# Side-chain changes in a minibinder against a bacterial mechanosensitive channel

The target is a bacterial miniconductance mechanosensitive channel, or possibly one domain of it. The site consists mainly of β-strands and adjoining loops.

Target sequence: MTDTFKNWRGMSNSGCRRMKRSLFIDQSSVHFMSDEEQQKLKDFLLLDQYLNAKNSEIEEFNKHLSNQSRYNKRRLTNIGTFRAYVEFYLRQHKGIAQNQTIIVRQLQPTSQGLPLEIYAFTNTIAWVSYEAIQSDIFDHLIAILPEFGLRVYQAPSGHDLQRLTAEIHPS

Starting design, a helical minibinder of 64 residues: MSKEERQALVQYYGQQLFELFRKGGGAKKVYALLSFARKNFSNDEYNRILDIAFEKLEAWEAAQ

The predicted pose of the binder on its target:
């Protein structure tokens, strides 16, 4: 009932249906991107304009550091790049109302991972397709995570615990 | 600016953002407010502004 009621209320705004949902990222998969990783993403995902602009910003910032050690320099991260990709993906998705607000943000880490929250509106012309549009977006975002070196958060399974026990008590 | 003054501004812009969400159809105004907030607040304060607005919107919708 609560989920249906929330969906109905979000639906009435400008004839669009509101979608506010998070993708939970495994924090251990977050890392600084190598040049090789960046080049692959430029070629594969058409992120070249974003990555070129971001590298220019980073270079300018690093140029003004009093200490040029690598530990003080800003570097591109895979999670920041993925966040930019999600914004790009949503802004070209036919099922998303482009005249409505689109917000993608990283929330505080939780015990269940690093939330990347998506706030957007589905196009009400495709209302019958609301669940299909949402599934299409999130299935795609989950499937493409490995291209950024990212993983969806997963709690340890019973199999994982059993394997760890075997490593501690080999017999 | 004092900690209390910054907290008051965060509450104020959270309220303003809530009103924009509630009215609907104002994506351009929302983006302008968010752009201003990114420029003038820390990342934690920016996220707090959004949290306030979403909390108020959910409460308002539940009261309808």
């Amino acid at each position: 009932m609560t989920d249906t009621f929330k969906n109905w209320r979000g639906m009435s705004n400008s004839g669009c249906r509101r979608m506010k949902r998070s993708l939970f990222i495994d924090q251990s998969s977050v890392h600084f991107m190598s040049d090789e990783e960046q080049q692959k993403l430029k070629d594969f995902l058409l992120l070249d304009q974003y990555l070129n602009a971001k590298n220019s910003e980073i270079e300018e910032f690093n140029k003004h550091l009093s200490n040029q050690s690598r530990y003080n320099k800003r570097r591109l991260t895979n999670i920041g790049t993925f966040r930019a990709y999600v914004e790009f993906y949503l802004r070209q998705h036919k099922g998303i109302a482009q005249n409505q607000t689109i917000i993608v943000r990283q929330l505080q880490p939780t015990s269940q991972g690093l939330p990347l929250e998506i706030y957007a509106f589905t196009n009400t012309i495709a209302w019958v397709s609301y669940e299909a549009i949402q599934s299409d977006i999130f299935d795609h975002l989950i499937a493409i995570l490995p291209e950024f070196g990212l993983r969806v958060y997963q709690a340890p399974s019973g199999h994982d615990l059993q394997r760890l026990t075997a490593e501690i008590h080999p017999s | 600016m004092s900690k209390e003054e910054r907290q008051a501004l965060v509450q104020y812009y959270g309220q303003q953002l809530f009103e924009l969400f509630r009215k609907g159809g104002g994506a351009k105004k929302v983006y302008a407010l968010l752009s201003f907030a990114r420029k003038n607040f820390s990342n934690d304060e920016y996220n707090r502004i959004l949290d306030i607005a979403f909390e108020k919107l959910e409460a308002w919708e539940a009261a309808q």

The target's strands present hydrophobic Ile103 and Tyr119 alongside basic Arg18, Lys20 and Arg105, and a loop carries Gln100 and Thr101. All structures and all differences in binding described here come from computation, not experiment. Each round alters the working design, the best sequence so far, and is compared with it.

## 1. p.Asn47Glu

Binder Asn47, in helix 3, hydrogen-bonds through its backbone to target Arg105. Glutamate is predicted to be tolerated. It forms a salt bridge with Arg105 and the pose shifts, but without net benefit, so the change is not kept.

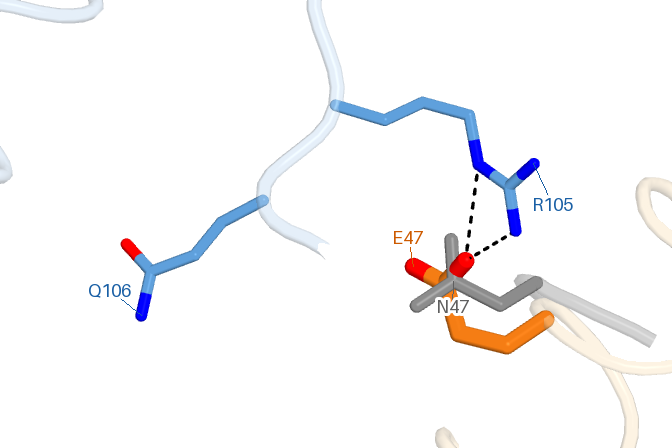
Binder p.Asn47Glu (old side chain gray, new orange) with target Arg105 and Gln106 (blue). Here and below, any dashes link polar atoms that lie close in one sampled model; the discussion ignores those that don't recur across predictions.

## 2. p.Ala27Gly

Binder Ala27, in helix 2, rests against target Gln100. The glycine variant scores level with the working design and is set aside. That contact disappears, while elsewhere a hydrogen bond forms and a salt bridge breaks, perhaps offsetting one another.

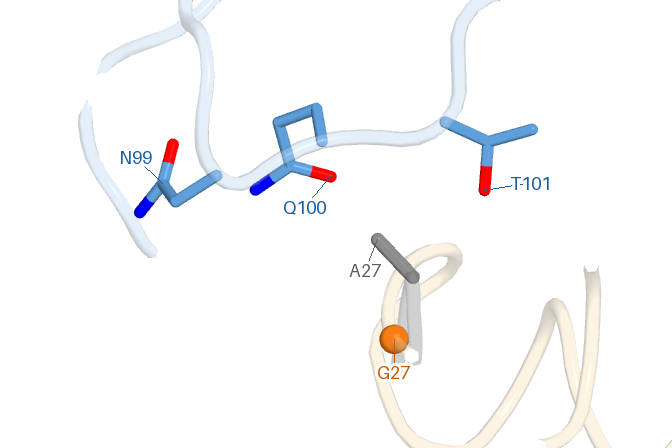
Binder p.Ala27Gly with target Asn99, Gln100 and Thr101.

## 3. p.Phe21Tyr

Binder Phe21, in helix 1, lies against target Ile103. Tyrosine is predicted to be severely damaging, and phenylalanine stays. The variant cannot be placed reliably on the target, so its contacts are unknown. One possibility is that the added hydroxyl is costly to bury in nonpolar surroundings.

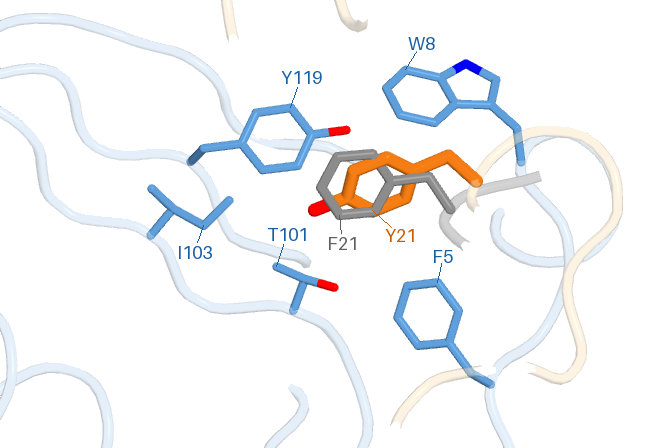
Binder p.Phe21Tyr with target Thr101, Ile103 and Tyr119.

## 4. p.Phe54Tyr and p.Leu57Met

In binder helix 3, Phe54 contacts target Lys20, Arg105 and Tyr119, while Leu57 grazes target Arg18 and Tyr119. The pair scores below the working design and is dropped. No dependable pose emerges, and the loss cannot be assigned to either change.

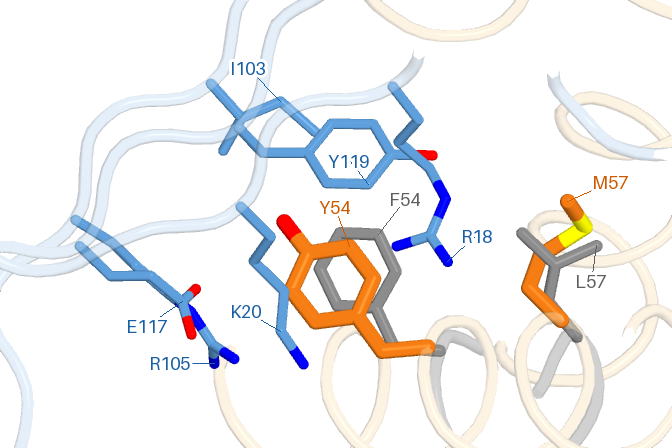
Binder p.Phe54Tyr and p.Leu57Met with target Arg18, Lys20, Arg105 and Tyr119.

## 5. p.Leu50Val

Binder Leu50, in helix 3, sits against target Ile103 and Arg105. Valine is predicted to be strongly advantageous and enters the working design.

Val50 retains the Arg105 contact. Binder Arg38 and Asn43 gain hydrogen bonds to the backbones of target Val104 and Gln106, respectively. The shorter side chain may let the helices settle closer to the strand. This apparently outweighs two possible costs: binder Arg38 approaches the similarly charged target Arg83, and binder Ala27 leaves target Gln100.

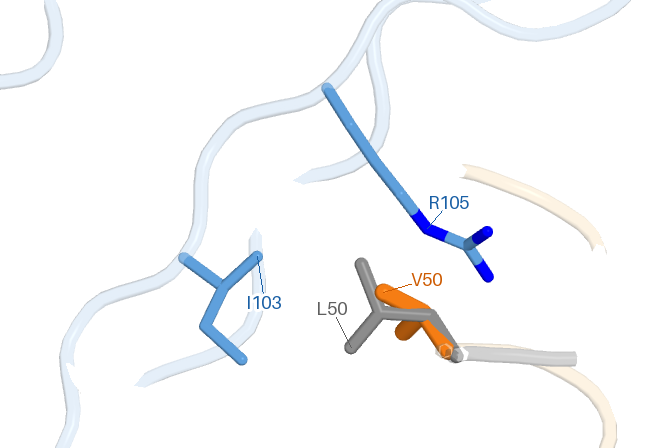
Binder p.Leu50Val with target Ile103 and Arg105.

## 6. p.Gly26Gln and p.Val30Ser

Binder Gly26, in a loop, has no stable target contact, and Val30, in helix 2, only brushes target Thr101. The pair scores above the working design, and both changes are carried forward.

In a shifted pose, Ser30 sits against Thr101 and hydrogen-bonds to it, while Gln26 lightly touches target Asn99 and Thr101. The backbones of binder Gly25 and Ala27 gain hydrogen bonds to target Gln100 and Asn99, respectively. A small hydroxyl side chain plausibly suits this polar loop, although neither change is tested alone.

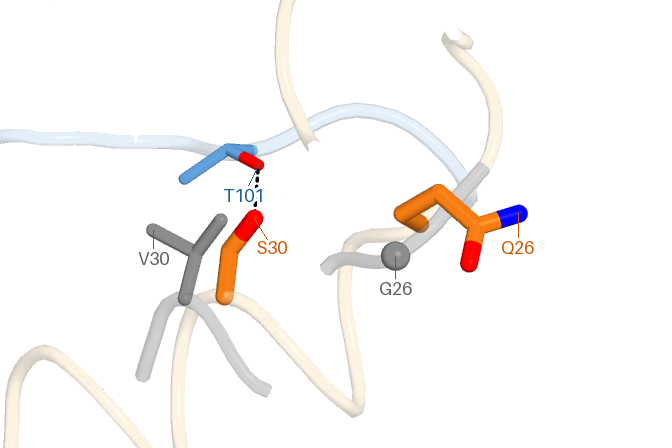
Binder p.Gly26Gln and p.Val30Ser with target Thr101.

## 7. p.Phe21Leu

Binder Phe21 now contacts target Thr101 as well as Ile103. Leucine is predicted to be advantageous and is adopted. It keeps the Thr101 contact, while binder Phe54 gains one with Ile103. A nonpolar side chain less bulky than a ring may leave its neighbours more room to pack, which also fits the poor result with tyrosine.

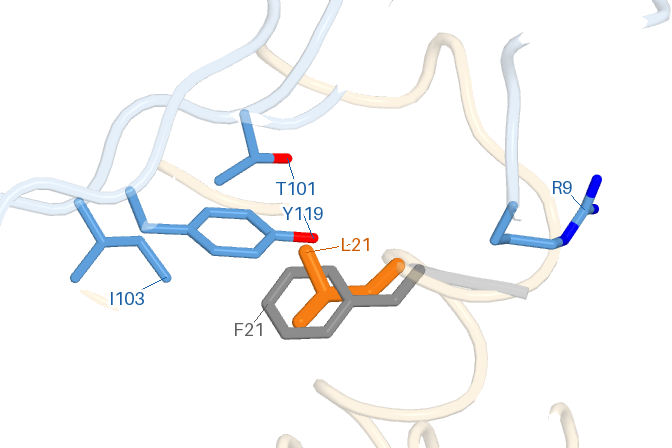
Binder p.Phe21Leu with target Thr101, Ile103 and Tyr119.

## 8. p.Gly25Tyr

The backbone of binder loop residue Gly25 hydrogen-bonds to target Gln100. Tyrosine scores about the same and is not retained. It preserves that bond and leans on target Asn99 and Gln100, but binder Ala27 loses its backbone bond to Asn99, possibly cancelling the gain.

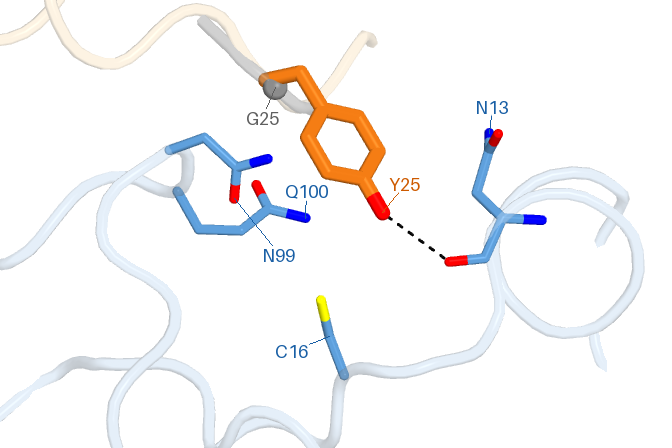
Binder p.Gly25Tyr with target Asn99 and Gln100.

## 9. p.Tyr46Ala

Binder Tyr46, in helix 3, makes only glancing contact with target Arg105. Alanine is predicted to be tolerated, and the working design stands. Ala46 has no lasting target contact. Binder Asn47 loses a hydrogen bond to Arg105, perhaps balanced by binder Arg38 moving away from target Arg83.

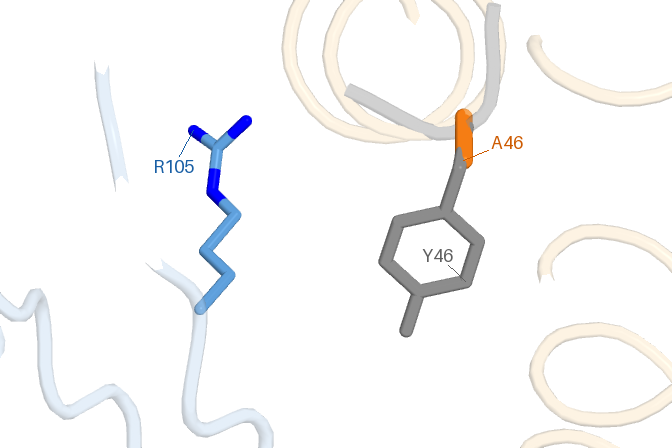
Binder p.Tyr46Ala with target Arg105.

## 10. p.Leu9Ala and p.Ala27Gly

Binder Leu9, in helix 1, lies outside the interface, whereas Ala27 touches target Asn99 and Gln100 and shares a backbone hydrogen bond with Asn99. The pair scores on a par with the working design and is not kept.

Gly27 preserves the bond, which needs no side chain, but gives up the packing. Binder Gln26 adds a backbone bond to Asn99, while binder Tyr31 loses contact with target Thr101 and Ile102. These and other rearrangements appear to even out.

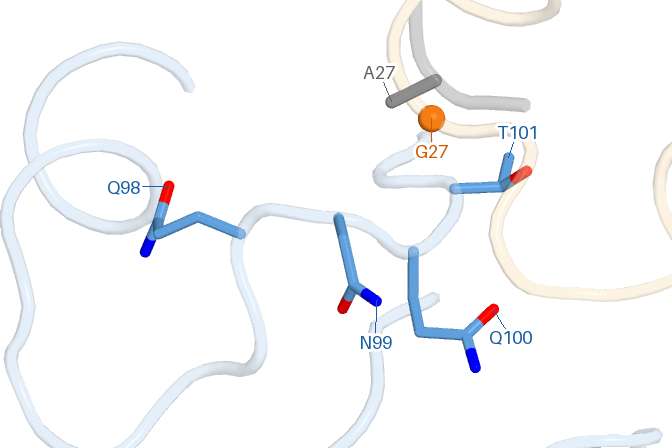
Binder p.Ala27Gly with target Gln98, Asn99, Gln100 and Thr101.

## 11. p.Asn47Glu and p.Glu58Ser

Binder Asn47 now hydrogen-bonds to target Arg105 and the backbone of Gln106. Binder Glu58, further along helix 3, has no persistent target partner. Together the changes are predicted to be damaging and are discarded.

The pose shifts, and neither new residue holds a target contact. Glutamate's side chain cannot donate a hydrogen bond as asparagine's can, which may matter more than in round 1, where Asn47 bonds only through its backbone. A contribution from Ser58 cannot be excluded.

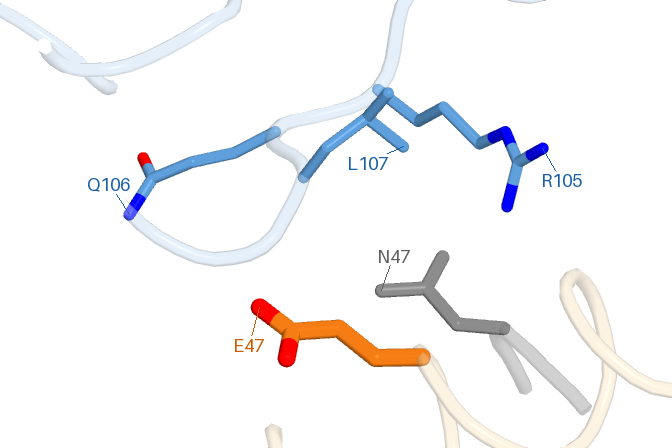
Binder p.Asn47Glu with target Arg105, Gln106 and Leu107.

## 12. p.Leu9Ala

Binder Leu9 makes no regular contact with the target. On its own, alanine is predicted to be tolerated, and it is not adopted. Ala9 also stays clear of the interface, which probably explains the neutral result.

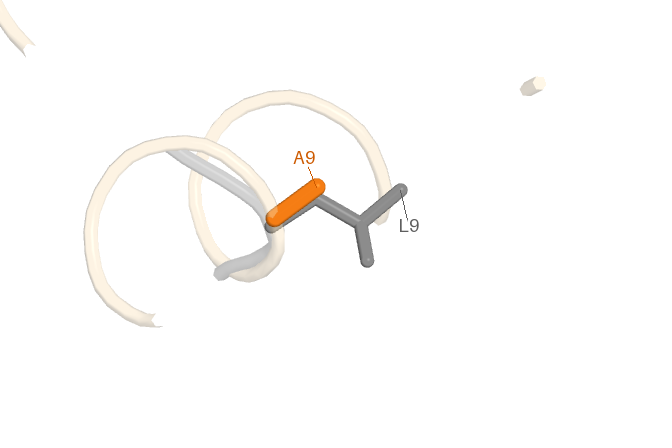
Binder p.Leu9Ala, with no target residue near enough to draw.

## 13. p.Arg22Glu

Binder Arg22, in helix 1, has no consistent partner on the target. The charge reversal scores level with the working design, so arginine remains. Glu22 merely skims target Thr4 and Phe5, suggesting that charge matters little here.

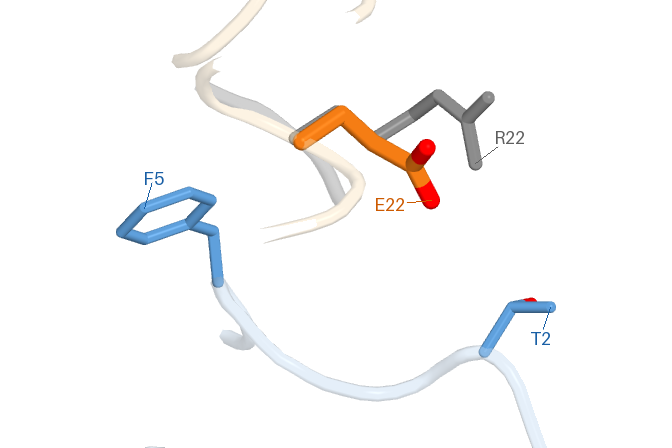
Binder p.Arg22Glu with target Thr2 and Phe5.

## 14. p.Tyr31Phe and p.Arg38Lys

In binder helix 2, Tyr31 lies against target Arg91, Thr101 and Ile102 and hydrogen-bonds to the Ile102 backbone. Binder Arg38 sits near target Arg83. The pair is predicted to be tolerated and is not carried forward.

Lacking the hydroxyl, Phe31 keeps only the Arg91 contact, while Lys38 trades a like-charge neighbour for a salt bridge with target Glu87. A loss at one position may mask a gain at the other.

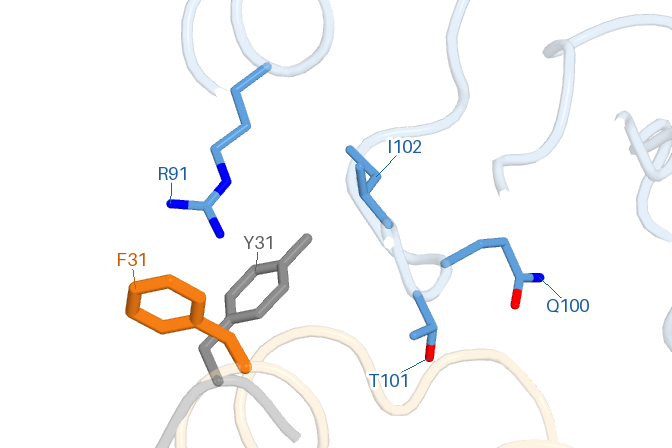
Binder p.Tyr31Phe with target Arg91, Thr101 and Ile102.

## 15. p.Phe54Arg

Binder Phe54 nestles among target Lys20, Ile103 and Tyr119. Arginine scores far below the working design and is rejected. It still touches Tyr119 and forms a salt bridge with target Glu117, but brings positive charge close to target Lys20 and Arg105. Binder Gly25 and Ala27 also lose their bonds to the target loop. Repulsion and reduced hydrophobic packing probably outweigh the new ion pair.

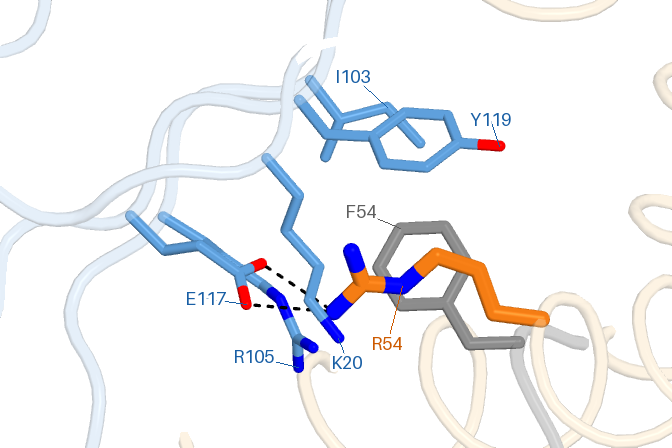
Binder p.Phe54Arg with target Lys20, Ile103, Arg105, Glu117 and Tyr119.

## 16. p.Leu21Met

Binder Leu21 rests on target Thr101. Methionine is predicted to be tolerated, and leucine stays. Met21 additionally reaches target Tyr119, but binder Tyr31 loses its hold on target Thr101 and Ile102. The position appears to accept either flexible, nonaromatic hydrophobic residue.

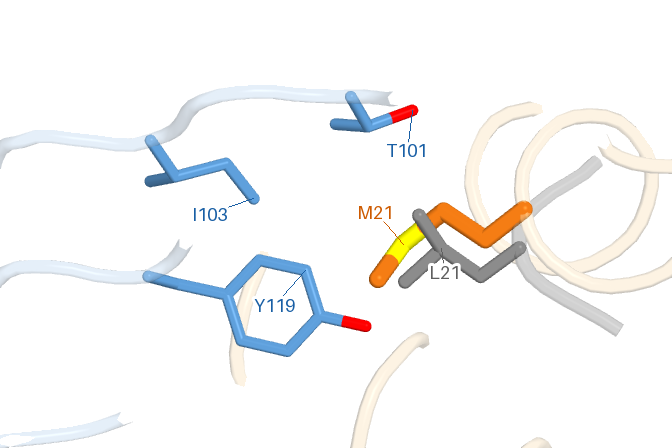
Binder p.Leu21Met with target Thr101, Ile103 and Tyr119.

## The final design and what the predictions favor

The best design is that of round 7, which combines p.Phe21Leu, p.Gly26Gln, p.Val30Ser and p.Leu50Val. It scores far above the start, and its interface is modelled with confidence.

Final sequence: MSKEERQALVQYYGQQLFELLRKGGQAKKSYALLSFARKNFSNDEYNRIVDIAFEKLEAWEAAQ

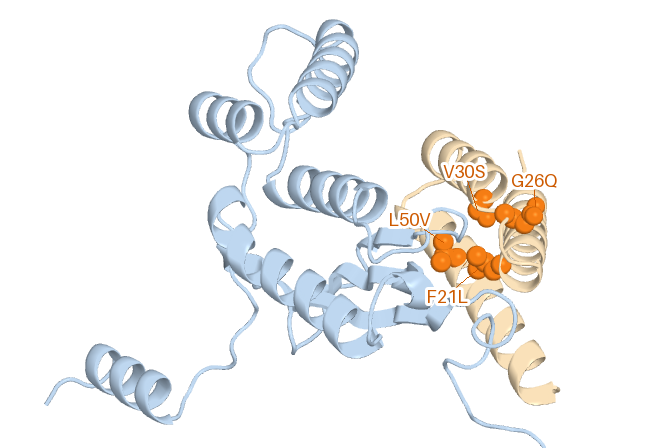
The final complex, with the target pale blue, the binder pale orange and side chains that differ from the start as orange spheres.

The predictions favor a closely fitted hydrophobic patch around target Thr101, Ile103 and Tyr119. On the binder, this means leucine or methionine at 21, compact valine at 50 and phenylalanine at 54, alongside the untested Leu34.

Hydrogen bonds surround the patch. The target loop pairs with the binder backbone at 25 and 27, with binder Tyr31, and with the small, polar Ser30, favored together with Gln26. Binder Asn47 engages target Arg105 and Gln106. Acidic binder residues Asp44, Asp51 and Glu61 meet target Gln108, Arg105 and Arg18, respectively, though none is varied.

The predictions disfavor an aromatic ring at binder position 21, especially tyrosine, and arginine at 54. They also disfavor Tyr54 combined with Met57, and Glu47 combined with Ser58. An added salt bridge is not enough to improve predicted binding at this site, where side-chain fit and backbone hydrogen bonds appear to count for more.